Mutational analysis of a nanobody designed against a PVC group ATP-binding protein

The target was an ATP-binding protein from the PVC group, possibly a single domain of it: MSTEPSKVFEKRFQNRLAELGHATEEAMHFIEENGIRGQAVYAVNLAIEEMATNILKYGYDDDAAHEIFLRMELYVGHLVVVLEDDGHEFNPLDAPAPNVSLSAEKRELGGLGICLVRKFAEQMRYERLNGRNRLTITIRC

The starting nanobody (numbered sequentially, like the target) was: EVQLVESGGGLVQAGGSLRLSCVASGITLGGGFNAWYRQPPGNERDWVATINSLGSMYADSVKGRFTVSRDNAKNTLYLQMNSLEPEDTATYYCWDDSSEIWGQGTLVTVSS

The two are predicted to dock like this:
Amino acid sequence: MSTEPSKVFEKRFQNRLAELGHATEEAMHFIEENGIRGQAVYAVNLAIEEMATNILKYGYDDDAAHEIFLRMELYVGHLVVVLEDDGHEFNPLDAPAPNVSLSAEKRELGGLGICLVRKFAEQMRYERLNGRNRLTITIRC
Amino acid sequence: EVQLVESGGGLVQAGGSLRLSCVASGITLGGGFNAWYRQPPGNERDWVATINSLGSMYADSVKGRFTVSRDNAKNTLYLQMNSLEPEDTATYYCWDDSSEIWGQGTLVTVSS
């Protein structure tokens, strides 16, 4: 059975915005080279950008370099995106629904971005193991 | 002052078209994704469309009828709405993810 991915992308990068940008570009190149098109491309990009940005903004209290791991596994009909970090425990699936009332004020971490990713994902799973957050997002393609 | 101001809403007959605009001031659009949401009377605010540097995405209910676009030189987000249906009646809000702010909304009413 198709229990193994046909292609795998992996990238480790530091918790800095420029490095996230480079990692994202490489990931999107992998997606395009493997023939993934349409709304799935934008869904993958949104998932990486929103979830990794939350790690950068809120995962750490210090100025030290921390490593984020991005992995993408391509299967027939879907793509699995995995993000791992060693930051503060945060399960985006437990985040409260964003306050959608009229307001110019900032909202809680990851509310709308997470909601959008959840709308596009076939599945999302969160694990906290051995001091690491692991978020797994399945996107139909 | 940091704000997003929607405009272009109004009353339109089913099958008609409207173009909504969202002008940003005090912030620059395009640093992340921008989105349109809508809130039908008595209901929760629902996602409509999202745009970033790679392209756009749409809710199934509006796909093929609505087009989101962004003019960075004018600092403006647009929503072209064609083939409007009574179910499209809502207050439409724009969102800037980088600054995490909403606009004040513009009302669209689609009559039979």
């Amino acid at each position: 059975m198709s229990t193994e991915p046909s292609k795998v992308f992996e990238k480790r990068f530091q918790n800095r915005l420029a490095e996230l940008g480079h990692a994202t570009e490489e990931a999107m190149h992998f997606i395009e080279e493997n023939g993934i098109r349409g709304q799935a491309v934008y869904a993958v990009n949104l998932a990486i950008e929103e979830m990794a940005t939350n790690i950068l903004k809120y995962g750490y209290d210090d100025d030290a370099a921390h490593e984020i791991f991005l992995r993408m596994e391509l299967y027939v009909g879907h793509l699995v995106v995995v993000l791992e970090d060693d930051g503060h425990e945060f399960n985006p699936l437990d985040a409260p629904a964003p306050n959608v009332s009229l307001s110019a004020e900032k909202r809680e971490l990851g509310g709308l971005g997470i909601c959008l990713v959840r709308k596009f994902a076939e599945q999302m799973r969160y694990e906290r193991l051995n001091g690491r957050n692991r978020l797994t997002i399945t996107i139909r393609c | 002052e940091v704000q997003l101001v929607e405009s272009g809403g109004g009353l339109v007959q089913a099958g008609g078209s409207l173009r909504l605009s969202c002008v940003a001031s005090g912030i620059t659009l395009g640093g992340g994704f921008n989105a349109w949401y809508r809130q039908p009377p008595g209901n929760e605010r629902d996602w409509v469309a999202t745009i970033n540097s790679l392209g756009s995405m749409y809710a199934d209910s509006v796909k093929g009828r609505f087009t989101v676009s962004r003019d960075n030189a004018k600092n403006t987000l647009y929503l072209q709405m064609n083939s409007l249906e009574p179910e499209d009646t809502a207050t439409y809000y724009c969102w800037d993810d980088s600054s995490e702010i909403w606009g004040q909304g513009t009302l669209v009413t689609v009559s039979s």

Nothing was measured in the laboratory, and all structures and outcomes were computed predictions.

The first design, M57D in CDR2, seemed to hurt predicted binding. The methionine had rested against target Q39, Y42 and F120, whereas the aspartate variant could not be placed reliably on the target. Losing a flexible nonpolar side chain beside two aromatic rings may have been costly in this background. The starting sequence remained the baseline.

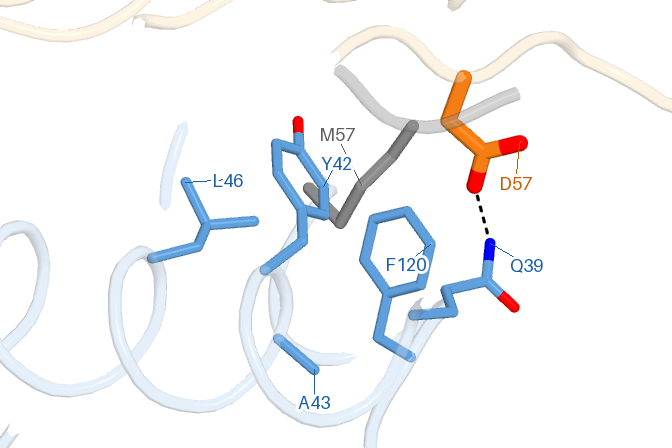
M57D near target Q39, Y42 and F120, with the old side chain in gray, the new one in orange and target residues in blue. Throughout, dashed lines are the polar contacts of just the one model drawn; the text goes by what most predictions agree on, which may be fewer bonds.

Predicted binding by the N52S, G55I, D97E variant trailed that of the baseline. In CDR2, N52 had hydrogen-bonded to target N45 and G55 had grazed target Y42, while D97 in CDR3 lay near the like-charged target E50. Serine shortened the hydrogen-bonding side chain and glutamate kept the negative charge, but without a dependable model the three effects could not be separated.

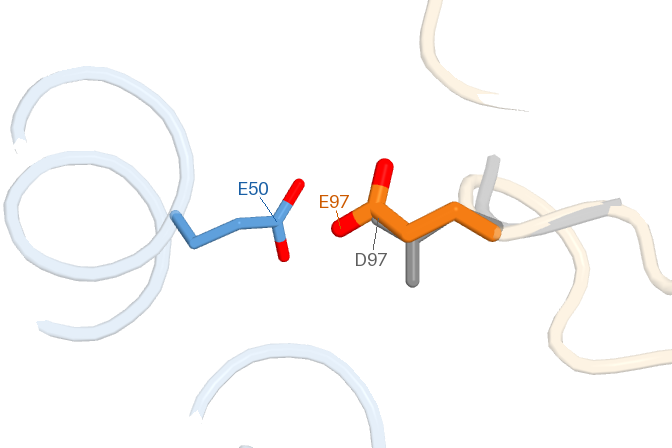
D97E beside target E50, with the variant laid onto the earlier design's pose.

D97R was likely detrimental to predicted binding. Reversing the charge near target E50 could in principle have replaced repulsion with attraction, yet no convincing binding mode emerged. The contacts did not explain the loss, and D97 was retained.

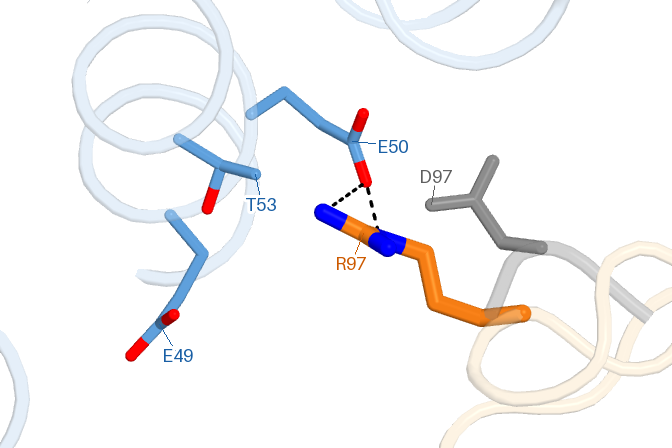
D97R near target E49, E50 and T53.

S53R and L54Y, both in CDR2, were together predicted to make the nanobody a much tighter binder. S53 had lacked a stable contact, whereas the long, positive arginine formed a salt bridge with target E25. The tyrosine kept the leucine's contacts with target M28 and N45 and also reached V41. Charge pairing and a broader packing surface could each have helped, and the double mutant became the baseline.

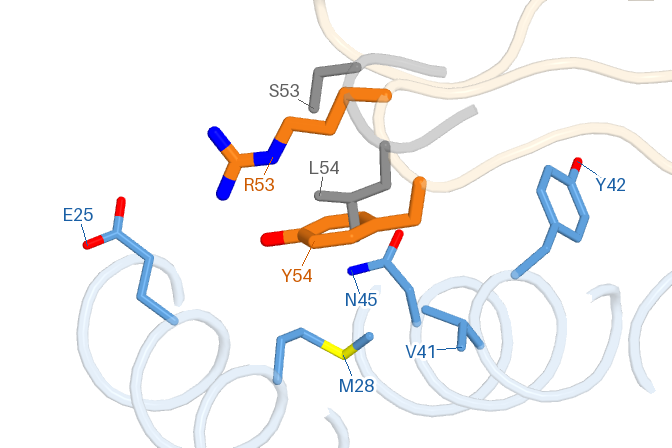
S53R and L54Y with target E25, M28, V41 and N45.

Predicted binding after G32Y in CDR1 was greatly reduced. The glycine had no persistent target contact, and the tyrosine only brushed target L17, E49, E50 and T53. The ring thus added bulk with little packing, and may have disturbed a loop conformation that depended on glycine.

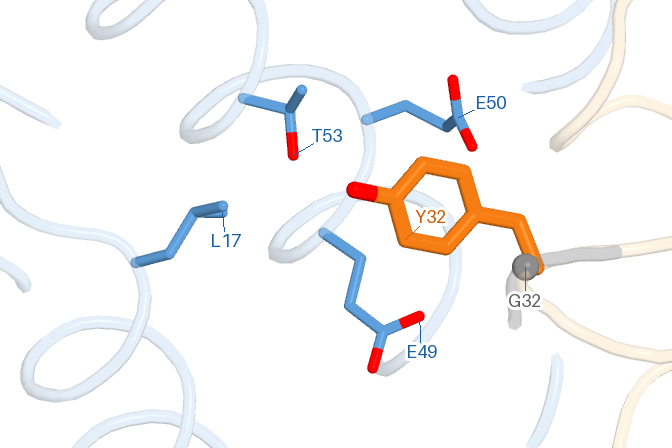
G32Y near target L17, E49, E50 and T53.

S98L in CDR3 was expected to leave the nanobody less able to bind. Neither serine nor leucine engaged the target consistently, so the contacts offered no direct explanation, although a nonpolar side chain without a partner would have had little to contribute. The baseline was unchanged.

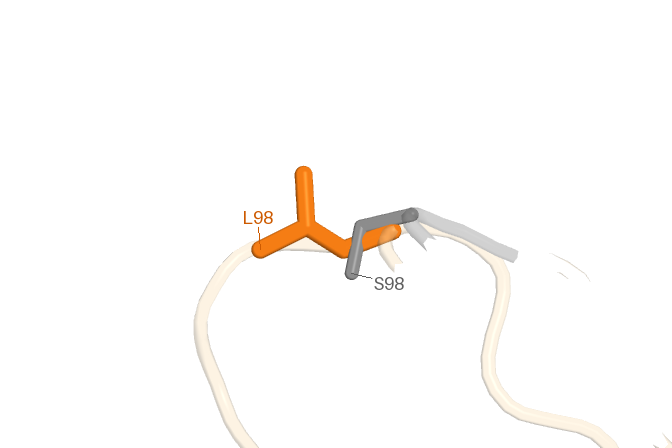
S98L, with no target residue close enough to be drawn.

N52V appeared to hurt predicted binding. The asparagine had contacted target Y42 and hydrogen-bonded to N45, while valine made nonpolar contacts with target Y42, N45 and L46. Binder Y54 gained a backbone hydrogen bond to target N45, and binder M57 reached target L46. However, binder F33, T50 and Y54 lost interactions with target E50, Y42 and V41, respectively. In this background the losses apparently outweighed the gains, and N52 stayed.

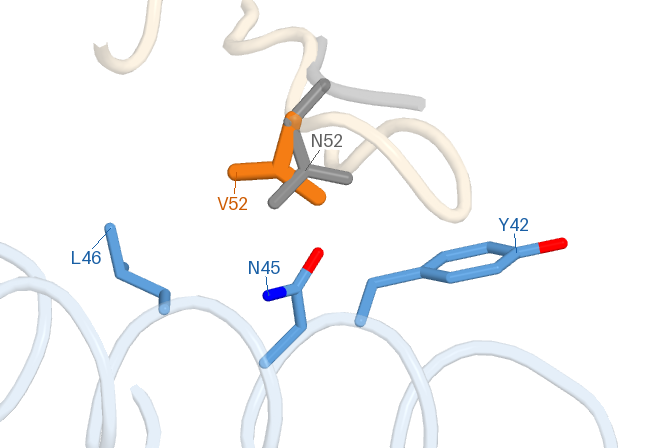
N52V with target Y42, N45 and L46.

Modelled binding by the F33L, M57D, S98L variant surpassed that of the baseline. In CDR1, F33 had touched target L46, E50, L112, G113 and L116, of which the smaller leucine kept only L46. D57 gave up the methionine's packing against target Q39, retained Y42 and F120, and formed a salt bridge with K119. L98 now met target L17, and the backbone at binder positions 97 and 98 hydrogen-bonded to target K57. Binder N52 and S56 also gained hydrogen bonds, while framework W47 left target F120.

All three mutations were carried forward. M57D and S98L had each been unfavorable alone in earlier backgrounds, which suggested that their value depended on the surrounding sequence, though no single mutation could be credited.

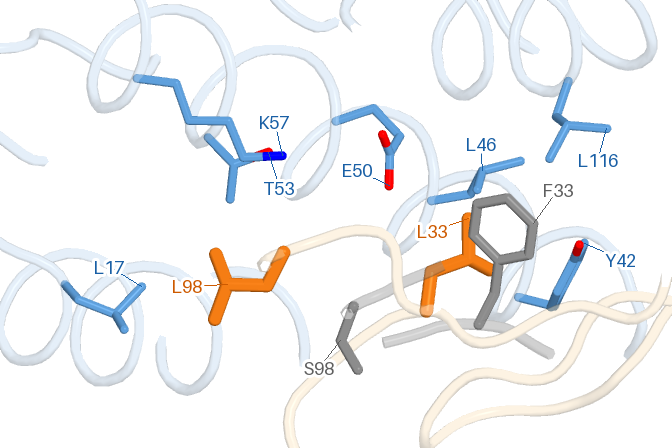
F33L and S98L with target L17, L46, K57 and L116.

The combination of L33F, L98D and E100R was likely highly detrimental to predicted binding. F33 regained target L116, but D98 exchanged the leucine's contacts with target L17 and K57 for a position near the like-charged E49. In CDR3, E100 had formed a salt bridge with target K57 and a hydrogen bond with Y58; the arginine instead paired with target E50 and hydrogen-bonded to target N54 and Y58. The salt bridge from binder R53 to target E25 also disappeared. The altered CDR3 charges plausibly shifted the fit, and the set was discarded.

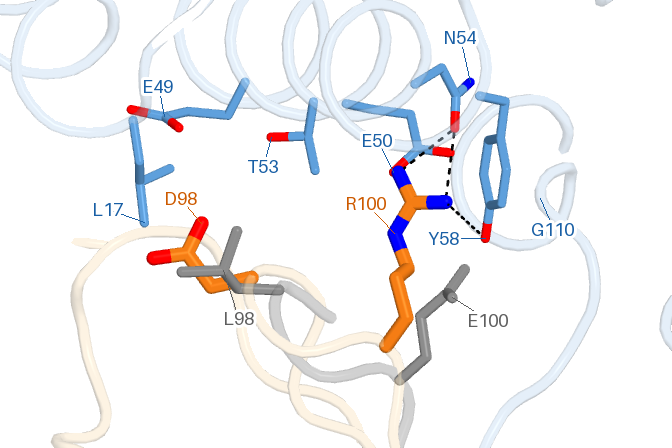
E100R and L98D with target L17, E49, E50, N54 and Y58.

Y54N was predicted to make the nanobody a much looser binder. The tyrosine had covered target M28, V41 and N45, and the asparagine variant yielded no trustworthy complex. A small polar amide presumably could not replace the ring on this partly nonpolar surface, so Y54 was kept.

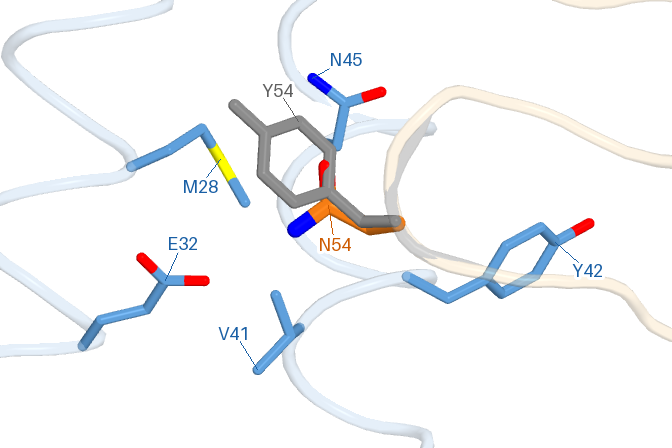
Y54N near target M28, V41 and N45, with the variant laid onto the earlier design's pose.

Computed binding after L33Y and D57E fell sharply. Y33 extended the leucine's contact with target L46 to E50 and L116. E57 stayed against target Y42 and F120 and hydrogen-bonded to Q39, but lacked the aspartate's salt bridge with K119. Binder T50 and N52 also lost hydrogen bonds to target Y42. Either the missing charge pair or a hydroxyl placed among leucines might have been responsible, and neither mutation was adopted.

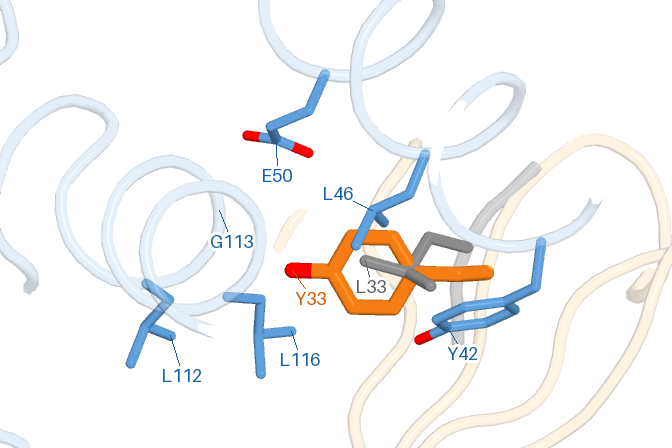
L33Y with target L46, E50 and L116.

The E100V variant was expected to be far less able to bind. Valine could supply neither the glutamate's salt bridge with target K57 nor its hydrogen bond with Y58, and the complex was no longer modelled with confidence. This supported a need for the acidic side chain, which remained in place.

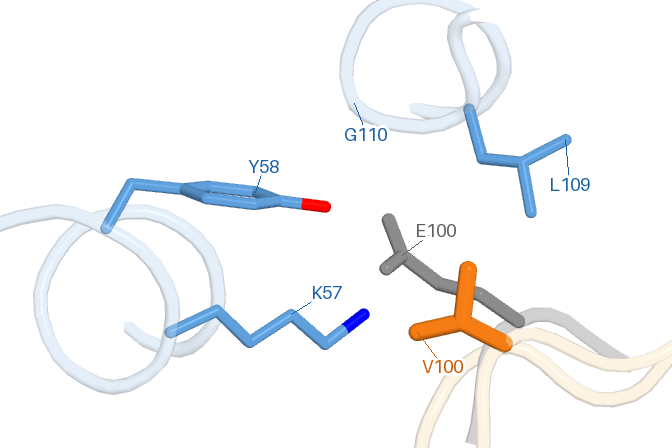
E100V near target K57 and Y58, with the variant laid onto the earlier design's pose.

N52V, tested again on the current baseline, seemed to help predicted binding. Valine gave up hydrogen bonds to target N45 and the Y42 backbone, and again nestled against target Y42, N45 and L46. The backbones of binder R53 and Y54 both hydrogen-bonded to target N45, and R53 also bonded to the target G21 backbone. Binder W47, T50 and Y54 lost interactions with target K119, Y42 and V41, respectively. The R53 bonds had not been gained in the earlier test and may have tipped the balance. V52 joined the baseline.

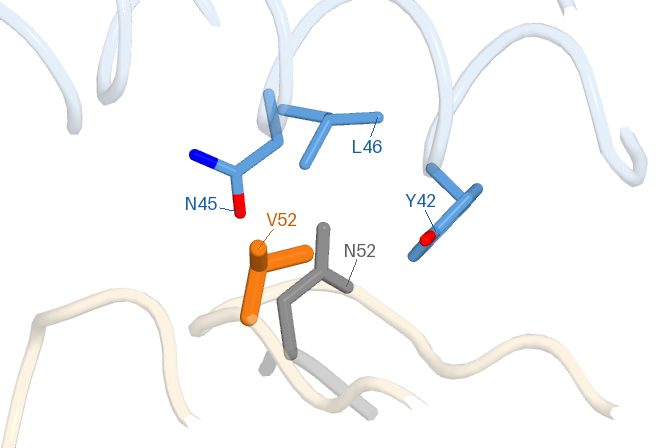
N52V in the later background, with target Y42, N45 and L46.

Predicted binding by the T50A, S56W, D97P variant fell far below that of the baseline. In CDR2, alanine made only marginal contact with target Y42 and L116, where threonine had packed, and W56 lost the backbone hydrogen bond to target Q39. P97 kept a backbone bond to target K57 but not the aspartate's salt bridge to it or its hydrogen bond to target T53. All three sites lost interactions, probably outweighing any relief of repulsion from target E50.

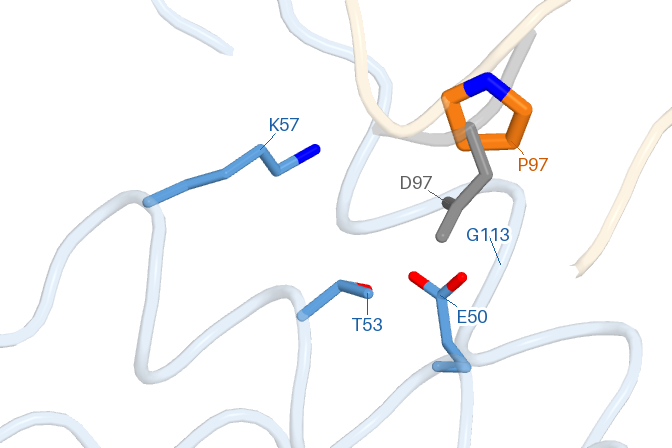
D97P with target E50, T53 and K57.

V52N, S56T and L98S together were likely very harmful to predicted binding. N52 recovered its hydrogen bonds, but those from binder R53 and Y54 to target N45, and from R53 to target G21, disappeared. T56 preserved the backbone bond to target Q39. S98 merely skimmed target K57, whereas leucine had lain against target L17 and T53. The two reversions seemed likelier causes than the conservative S56T, and the baseline stood.

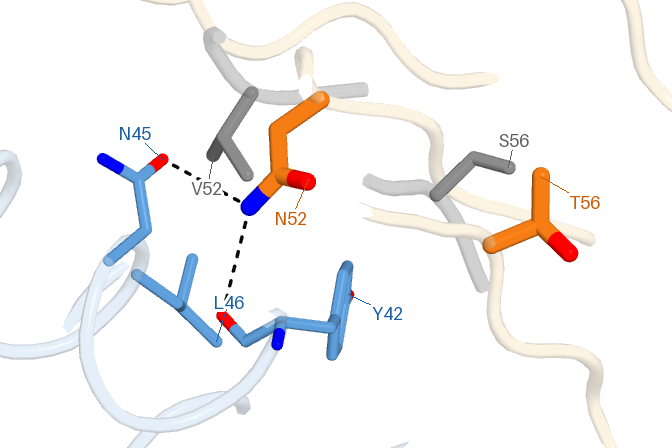
V52N and S56T near target Y42, N45 and L46.

G31N, G32H and G55W were predicted to produce a much looser binder. The two CDR1 glycines had lightly touched target E49, and G55 had lain just beside target Y42. No reliable arrangement was found for the variant. Larger side chains may have crowded the interface or restricted the loops, and the glycines were retained.

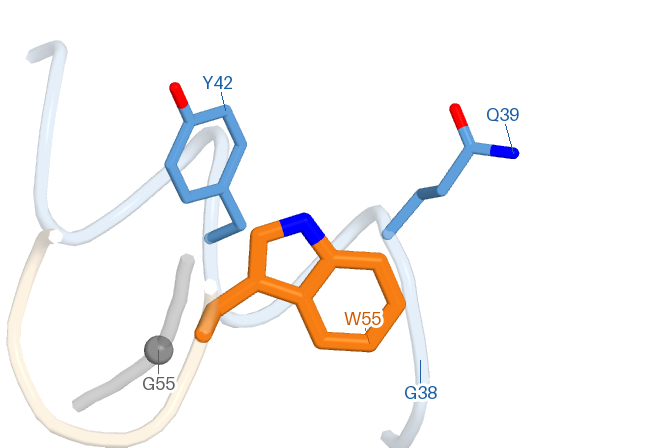
G55W near target G38, Q39 and Y42.

Predicted binding after L33F alone was improved. Leucine had reached only target L46, while phenylalanine also covered target G113 and L116, at the cost of the hydrogen bond from binder D97 to target T53. The ring probably filled this nonpolar site more completely. The result suggested that the earlier gain with F33L had owed more to its companion mutations, as had the loss when L33F accompanied L98D and E100R. F33 was restored to the baseline.

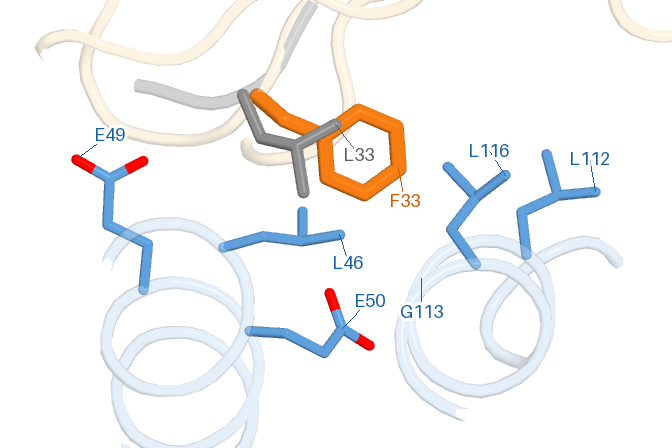
L33F with target L46, G113 and L116.

The V52I, S56L variant was expected to bind about as well as the baseline. Isoleucine kept the valine's contacts with target Y42, N45 and L46 and added E49. L56 made a backbone hydrogen bond to target Q39, which serine now only grazed, but binder R53 lost its backbone bond to target N45. These changes may have offset one another, and neither mutation was kept.

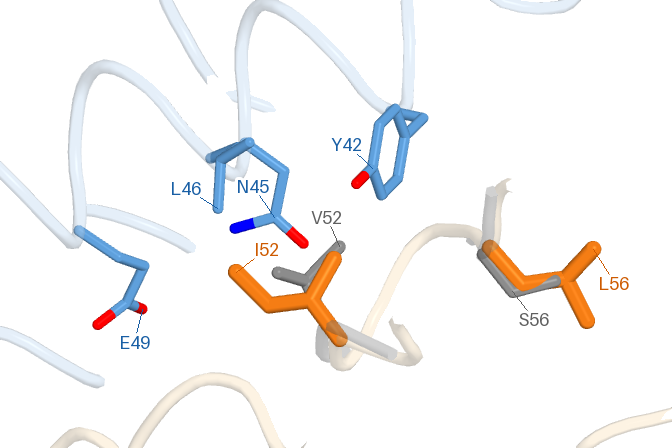
V52I and S56L near target Y42, N45, L46 and E49.

The best design overall carried N52V, S53R, L54Y, M57D and S98L, had a confidently modelled interface, and was predicted to bind far better than the starting nanobody. Its sequence was: EVQLVESGGGLVQAGGSLRLSCVASGITLGGGFNAWYRQPPGNERDWVATIVRYGSDYADSVKGRFTVSRDNAKNTLYLQMNSLEPEDTATYYCWDDLSEIWGQGTLVTVSS

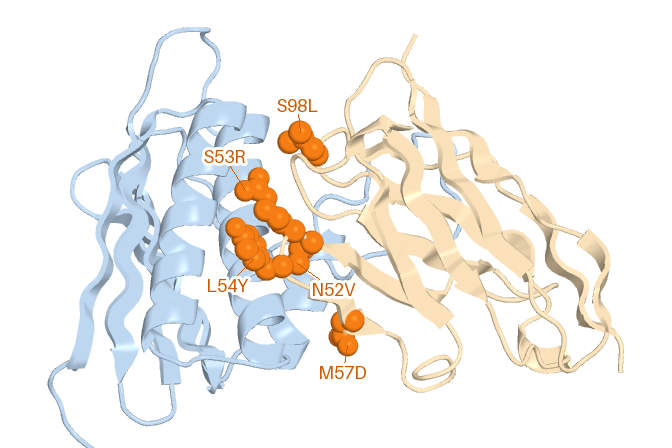
The final complex, with the target in pale blue, the binder in pale orange and side chains differing from the start as orange spheres.

The predictions favored nonpolar packing against a largely helical target surface, flanked by matched charges. Phenylalanine suited binder position 33, over target L46, G113 and L116, and a small branched nonpolar residue suited position 52, beside target Y42, N45 and L46. A large side chain such as tyrosine was preferred at 54, against target M28, and leucine at 98, against target L17 and T53. Binder T50 contacted target Y42 and L116. Among residues never varied, binder Y37, W95 and W102 met target L112, W47 met target L116, and R45 bonded to the target V100 backbone.

The favored charges were arginine at binder position 53 for target E25, aspartate at 57 for target K119, and acids at 97 and 100 for target K57. Designs fared worse when they shrank Y54, replaced D97 or E100, put an acid at 98, or enlarged the glycines at 31, 32 and 55, although several of these changes were tested only in combination. V52, D57 and L98 were each unfavorable when first tried alone, so the predictions supported them only in the context of the other mutations.